The target was the ribonuclease VapC from Pseudomonadota.

Target sequence: MTLVVDASVACKWFIAEANTADAEALLVGGSLLLAPDLIVPEVCNVACLKLRRGEIASDQAAAMVDGLPDLFDELVPSVQLAGRAFAIASTLAHPAYDCFYLALAELRGMRLVTADRRLLGRLARTPWARLLVDLGNGAIGTS

Starting nanobody, numbered sequentially like the target: EVQLVESGGGVVQPGGSLRLSCVASRITSSIYVMAWYRQTPGNQRDWLATILPQDRTRYADSVKGRFTVSRDNAKNTVYLQMNSLRPEDTALYYCRDRSRNYWGQGTLVTVSS

Here is the predicted structure of the unmutated complex.
């Protein structure tokens, strides 16, 4: 099975949070994992913020930045996704960064695993709901 | 370019112990997600254990409590400590780097009287 995974899930591989065990199961299983390459700067920003707030240690932040990109089977160049991501973002009135993940899922015929409650709520009554898997519900979507 | 090298296999009596090593090449400078598998002739490779970031670990039910996976980042090495070995643990043992989908040639473990 091949899945798109966003930063809300991937960061749980390096930071013990709610549903970390569910996120780790994606790494243990035989699934192929994809993301837009913008996940790299996104994760760097998360690591910087959490380090500044004292929420993680410096070696933990370094491991996120160094290790997280290598855990994906493919990082898709965001330039290939930008047109569709912009169209989705405009339709939803939602920040474009999340919509790159949706664009990738559409392009590849895959589902997006997310732990982002705002994204899940925004998409629940849209055609994009069928693309989502809520990490908290054992990787099974509600569409 | 050398990816992964398994070692530490051998012949041991039932109830014995062995420690397997998996050394990643210097080109694989980080070993964040590594797994151990084993294979008997004519069968698929069976997953045994995975070590995850922050040294979190997961085990197959068949080995839980007997096998322990650990890591030494300074040596780019992952270990499998196998205790209370049984004849059914006889197999070729492999390590796998999640990121690179690479398999070594394995190391043979034989458990017999």
């Amino acid at each position: 099975m091949t899945l798109v995974v966003d930063a809300s899930v991937a960061c749980k591989w390096f930071i013990a949070e709610a549903n970390t065990a569910d996120a780790e199961a994606l790494l243990v299983g035989g699934s192929l994992l994809l993301a837009p390459d913008l996940i790299v700067p996104e994760v760097c920003n998360v690591a910087c913020l959490k380090l500044r707030r004292g929420e993680i240690a410096s070696d933990q932040a370094a491991a996120m930045v160094d290790g997280l990109p290598d855990l994906f089977d493919e990082l898709v160049p965001s330039v290939q996704l930008a047109g569709r991501a912009f169209a989705i973002a405009s339709t939803l009135a939602h920040p474009a960064y999340d919509c790159f993940y949706l664009a990738l899922a559409e392009l590849r015929g895959m589902r997006l695993v997310t732990a982002d409650r705002r994204l899940l709520g925004r998409l629940a009554r849209t055609p994009w709901a069928r693309l989502l898997v809520d990490l908290g519900n054992g990787a099974i979507g509600t569409s | 370019e050398v990816q992964l090298v398994e070692s530490g296999g051998g012949v041991v009596q039932p109830g014995g112990s062995l420690r397997l090593s998996c050394v990643a090449s210097r080109i694989t400078s980080s070993i964040y997600v590594m797994a151990w598998y084993r294979q008997t002739p004519g069968n698929q490779r069976d997953w045994l254990a995975t070590i995850l970031p922050q040294d979190r670990t997961r085990y197959a039910d068949s080995v839980k409590g007997r096998f322990t996976v650990s890591r030494d980042n300074a040596k780019n090495t992952v270990y499998l400590q196998m205790n209370s070995l049984r004849p059914e643990d006889t197999a070729l043992y492999y390590c796998r780097d999640r990121s690179r989908n690479y398999w070594g040639q394995g190391t043979l473990v034989t458990v017999s009287s």

All structures and binding outcomes described here were computed, not measured.

The first step gave the binder Arg56→Asp in CDR2, and the variant was predicted to bind better. Arg56 had formed a salt bridge with the target's Glu24, whereas Asp56 lay against that glutamate, like charge beside like charge, which did not explain the gain. A shift nearby may have contributed: the binder's Gln54 traded its hydrogen bond to the target backbone at Phe14 for bonds at Lys12 and Trp13, and packed against Trp13. This variant became the template.

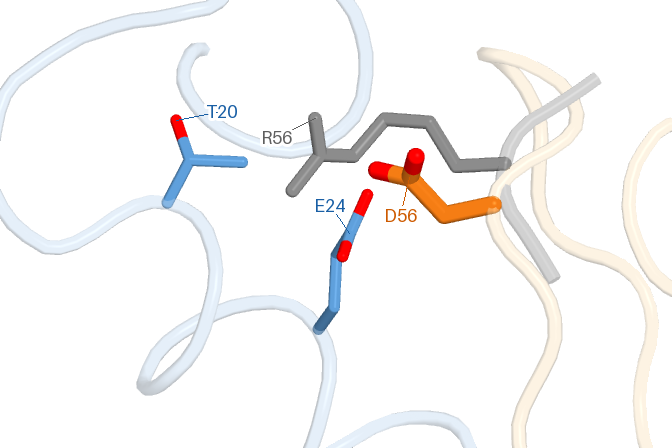
Arg56→Asp beside the target's Thr20 and Glu24, with the old side chain gray, the new one orange and target residues blue. Here and below, any dashes link polar atoms that lie close in one sampled model; some don't hold up in repeat predictions, and the text doesn't count them.

Under Gln54→Thr, also in CDR2, predicted binding was severely impaired. Glutamine had lain along the target from Trp13 to Ala16, hydrogen bonding to the backbone of Lys12, Trp13 and Ala16. Threonine kept only the packing on Phe14 and added a hydrogen bond to Glu24. Its short, branched side chain probably could not span the same stretch. Gln54 stayed.

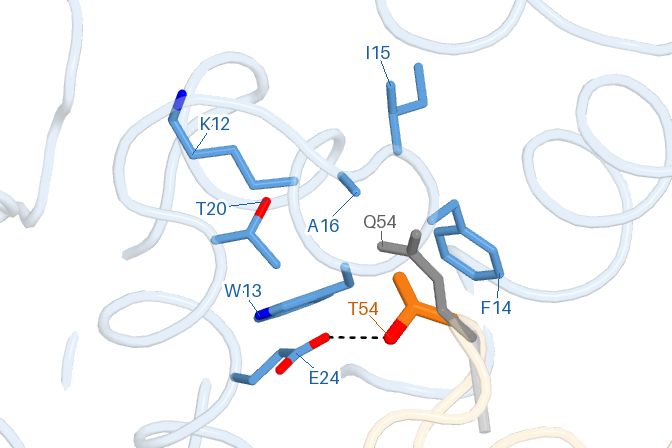
Gln54→Thr with the target's Lys12 to Ala16, Thr20 and Glu24.

The Tyr32→Ala variant was set against the template, and its computed binding was far inferior. This CDR1 tyrosine had rested on the target's Phe14, Ala63, Asp66 and Gly67, with a hydrogen bond to Asp66. With alanine, the binder could not be placed reliably on the target. A methyl group presumably left bare the surface that the ring had covered, and the substitution was dropped.

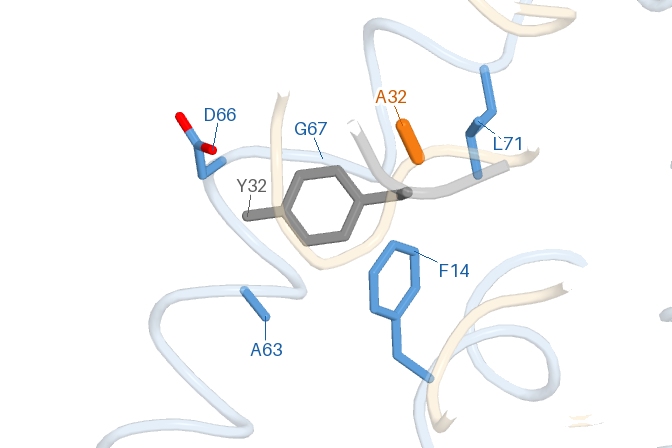
Tyr32→Ala, laid onto the template's pose, near the target's Phe14, Ala63, Asp66 and Gly67.

Next came Ser99→Lys in CDR3, which did essentially nothing to predicted binding. Both serine and lysine touched the target's Asp70. The positive charge might have paired with that aspartate, but no salt bridge appeared, and the template kept its serine.

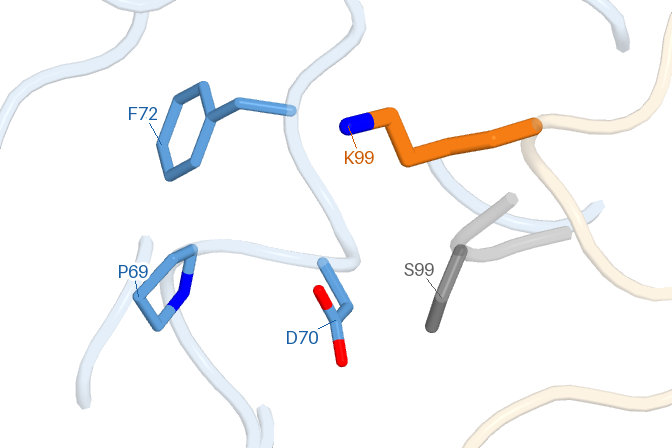
Ser99→Lys near the target's Pro69, Asp70 and Phe72, with the old binder laid onto the new pose.

When Pro53→Ala was introduced into CDR2, modelled binding declined sharply. Proline had nestled against the target's Trp13 and Phe14, and without it no dependable complex emerged. A proline ring both stacks well on aromatic side chains and restrains its own loop, so either role could have been missed. Pro53 was retained.

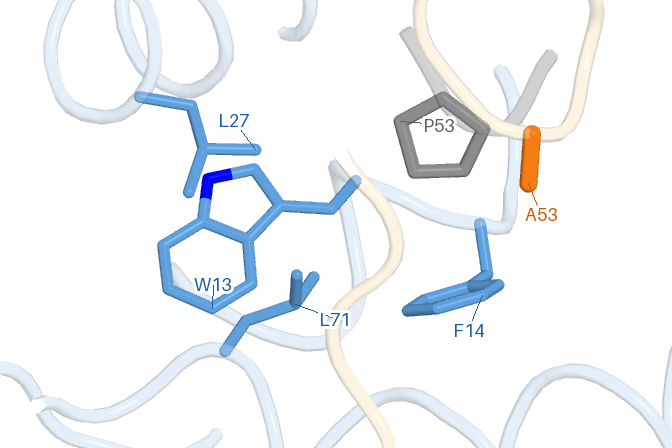
Pro53→Ala, laid onto the template's pose, beside the target's Trp13 and Phe14.

Given Gln54→Pro, the binder was expected to bind much worse. The variant had no trustworthy pose to examine. Proline could offer neither glutamine's reach along the target's Trp13 to Ala16 nor its hydrogen bonds to the backbone there, and it may also have distorted CDR2. The template was unchanged.

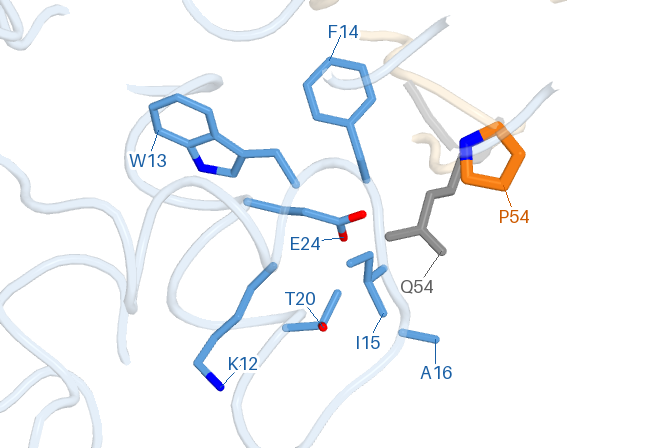
Gln54→Pro, laid onto the template's pose, with the target's Lys12 to Ala16.

Predicted binding under Gln54→Leu was improved. Leucine gave up glutamine's hydrogen bonds and its contact with the target's Ile15, but still packed on Trp13, Phe14 and Ala16. Those side chains are largely nonpolar, and covering them with a hydrocarbon apparently outweighed the lost bonds, perhaps because an amide must shed water before it can make them. The template now carried Leu54 together with Asp56.

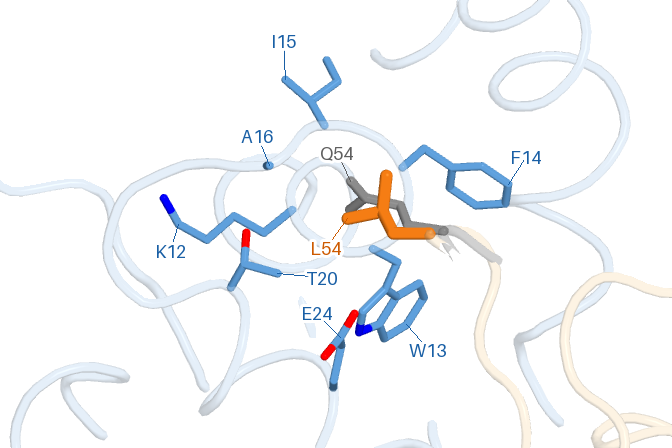
Gln54→Leu with the target's Trp13, Phe14, Ile15 and Ala16.

Compared with this template, the Thr50→Tyr variant was computed to bind far more weakly. The CDR2 tyrosine touched the target's Val28, as threonine had, but the binder's Trp47 and Arg58 both lost their hold on that valine, and Tyr32 lost its hydrogen bond to the target's Asp66. New contacts from the binder's Val33 and Arg98 to the target's Leu27 did not compensate. The ring was probably too bulky for a spot shared with its neighbors, so Thr50 remained.

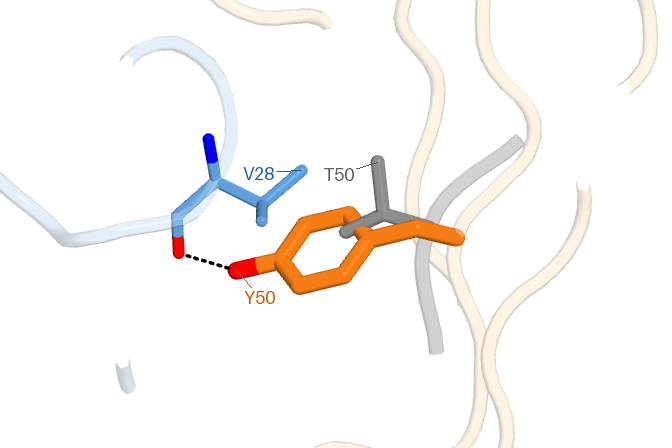
Thr50→Tyr beside the target's Val28.

The following step tried Tyr32→Phe, with little effect on predicted binding. Phenylalanine lost the interaction with the target's Asp66, hydrogen bond included, while staying against Phe14, Ala63 and Gly67. Taken with the alanine result, this suggested that the ring did the work and the hydroxyl was dispensable. The template kept tyrosine.

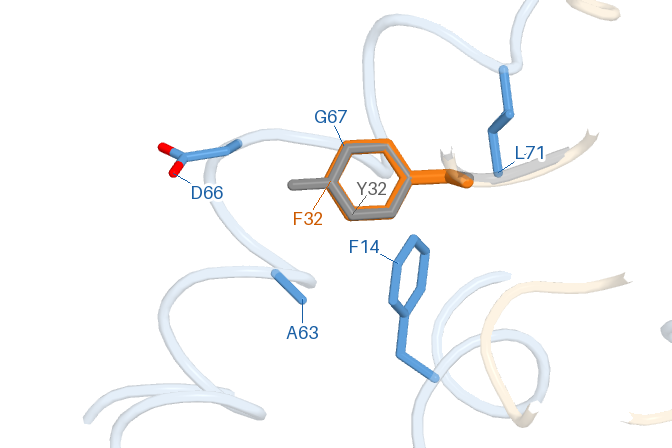
Tyr32→Phe among the target's Phe14, Ala63, Asp66 and Gly67.

With Arg98→Tyr introduced into CDR3, computed binding fell steeply. Arginine had lain across the target's Leu27 and Leu33, hydrogen bonded to the backbone of Ser31 and formed a salt bridge with Asp73. Tyrosine merely grazed Leu27, and the binder's Trp47 left the target's Val28. Elsewhere, the binder's Arg100 paired with the target's Asp70 and Leu54 reached Ile15, without making up the loss. A rigid, neutral ring seemed a poor substitute for a flexible chain with a charged tip. Arg98 stayed.

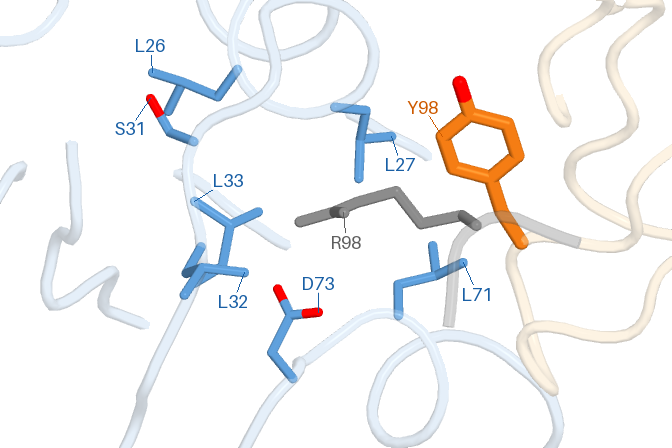
Arg98→Tyr with the target's Leu27, Ser31, Leu33 and Asp73.

A binder given Leu52→Tyr in CDR2 was predicted to bind much less well. Leucine had sat on the target helix bearing Glu24, Leu27 and Val28. The variant docked differently, with tyrosine against Phe14, Ile15 and Ala16 instead, which suggested that the larger ring did not fit the original site. It was not carried forward.

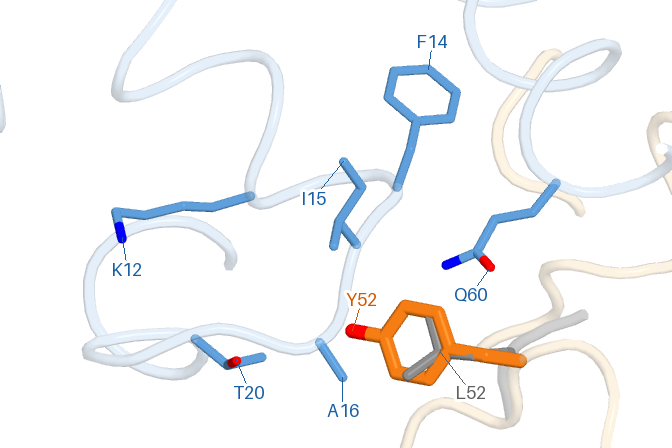
Leu52→Tyr near the target's Phe14, Ile15 and Ala16, with the old binder laid onto the new pose.

Modelled binding under Leu54→Asn was heavily impaired. Where leucine had packed on the target's Trp13, Phe14 and Ala16, asparagine only brushed the two aromatics. The binder's Tyr32 also lost the target's Phe14 and Pro53 lost Trp13, although Arg100 gained a salt bridge to the target's Asp70. Asparagine is close to leucine in size but polar, and shorter than glutamine, so it probably provided neither nonpolar cover nor the reach to bond with the backbone. Leu54 was kept.

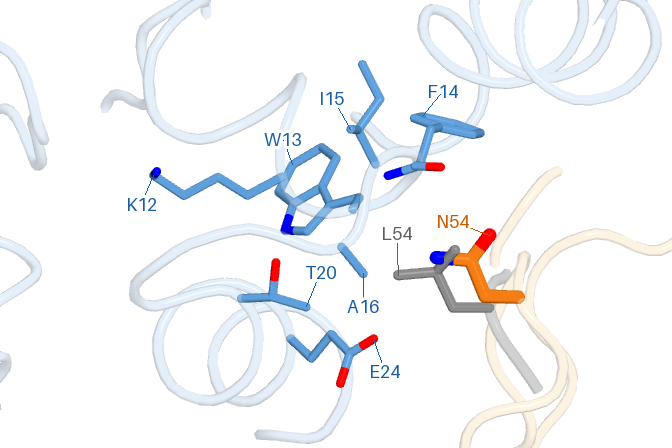
Leu54→Asn with the target's Trp13, Phe14 and Ala16.

Set against the template, the Arg98→Asn variant was inferior in predicted binding. Asparagine made only glancing contact with the target's Leu27 and lost arginine's interactions with Ser31, Leu33 and Asp73. The penalty was smaller than with tyrosine, possibly because a small residue was easier to accommodate. Both results pointed to a need for length and positive charge, and Arg98 remained.

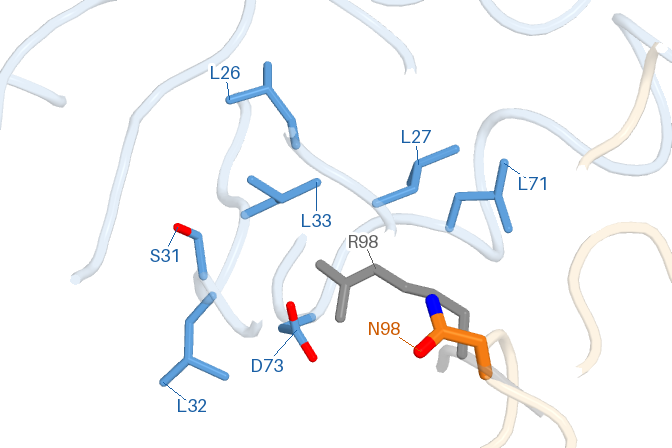
Arg98→Asn with the target's Leu27, Ser31, Leu33 and Asp73.

The next substitution, Leu52→Asn, greatly reduced predicted binding. No reliable placement was found for the variant. In the template, leucine covered the target's Leu27 and Val28 as well as touching Glu24, and a polar amide was presumably ill suited to burial against those hydrocarbon side chains. The template was left as it was.

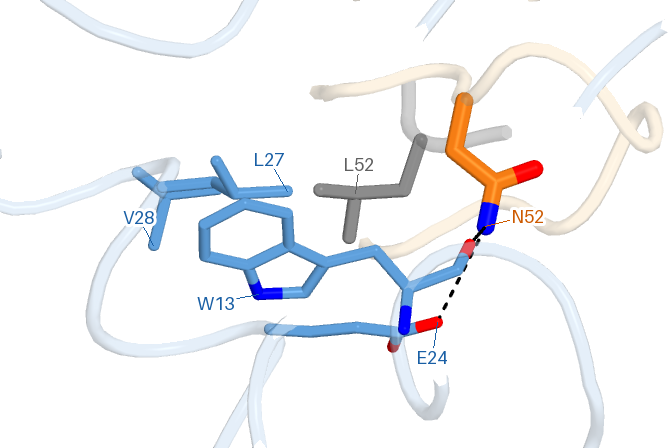
Leu52→Asn near the target's Trp13, Glu24, Leu27 and Val28.

When Leu52→Ile was introduced, computed binding declined markedly. Isoleucine still touched the target's Glu24 but lost Leu27 and Val28. The binder's Arg98 exchanged its packing on Leu27 for a hydrogen bond to that residue's backbone, and Leu54 picked up the target's Ile15. Isoleucine matches leucine in size and hydrophobicity but branches closer to the backbone, so this site appeared to select for shape as well. Leu52 stayed.

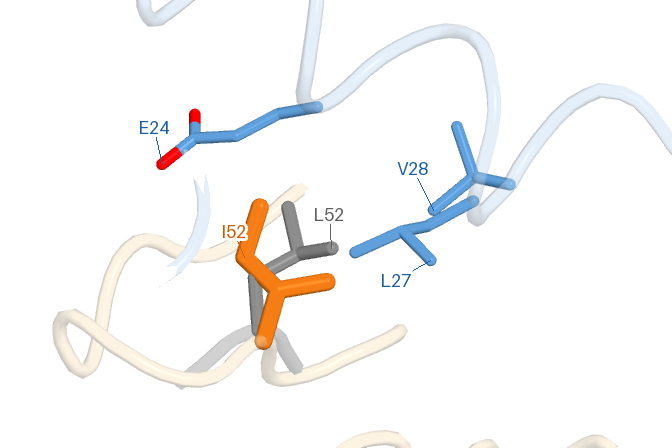
Leu52→Ile beside the target's Glu24, Leu27 and Val28.

Given Leu54→Met, the binder was expected to bind about as well as before. Methionine held the target's Phe14 and Ala16 and traded Trp13 for Ile15. Another nonpolar side chain with enough reach seemed able to cover this patch in a slightly different way. The template retained leucine.

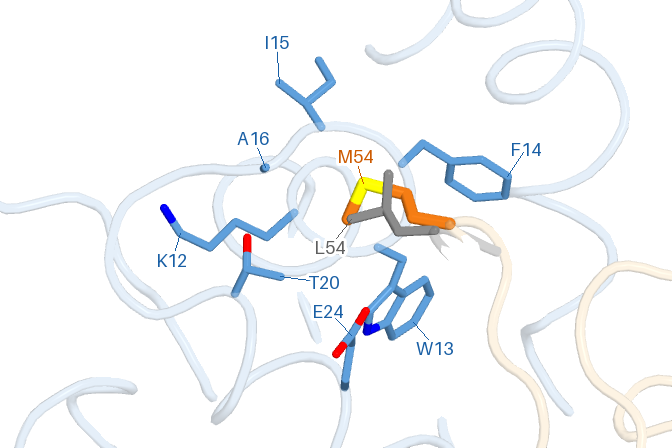
Leu54→Met with the target's Trp13, Phe14, Ile15 and Ala16.

The best design overall carried Gln54→Leu/Arg56→Asp, had a confidently modelled interface, and was predicted to bind better than the starting nanobody.

Final sequence: EVQLVESGGGVVQPGGSLRLSCVASRITSSIYVMAWYRQTPGNQRDWLATILPLDDTRYADSVKGRFTVSRDNAKNTVYLQMNSLRPEDTALYYCRDRSRNYWGQGTLVTVSS

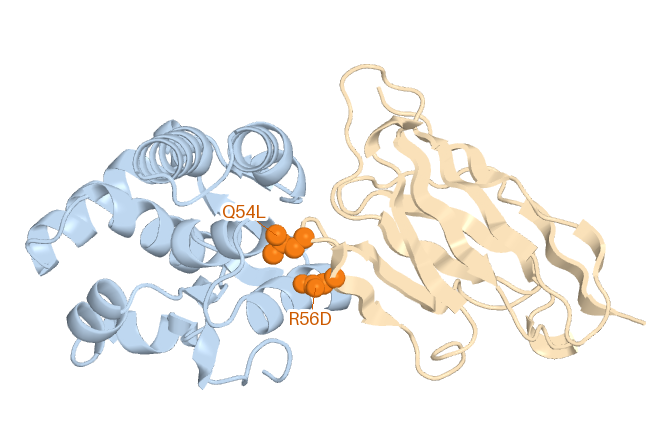
The whole final complex, with the target pale blue, the binder pale orange, and the side chains from Gln54→Leu/Arg56→Asp as orange spheres.

The predictions favored a binder that covered the target's Trp13 and Phe14 region and its Leu27 and Val28 patch with well-fitted nonpolar side chains. On the binder, that meant an aromatic ring at 32, either tyrosine or phenylalanine, with proline at 53 and leucine or methionine at 54. Position 52 favored leucine over every alternative tried, even isoleucine, and threonine at 50 left room for Trp47 and Arg58 to share the target's Val28. The clearest polar requirement was the binder's Arg98, which reached the target's Ser31 backbone and Asp73.

Charge pairing elsewhere was a poor guide. Lysine at 99 added nothing, and aspartate was favored over arginine at 56 despite the target's nearby Glu24, which paired with the binder's Arg58 in the final complex. The changes to avoid, on these predictions, were removing the ring at 32 or 53, adding a bulky ring at 50, replacing Leu52 or Arg98, and putting a short polar residue or proline at 54.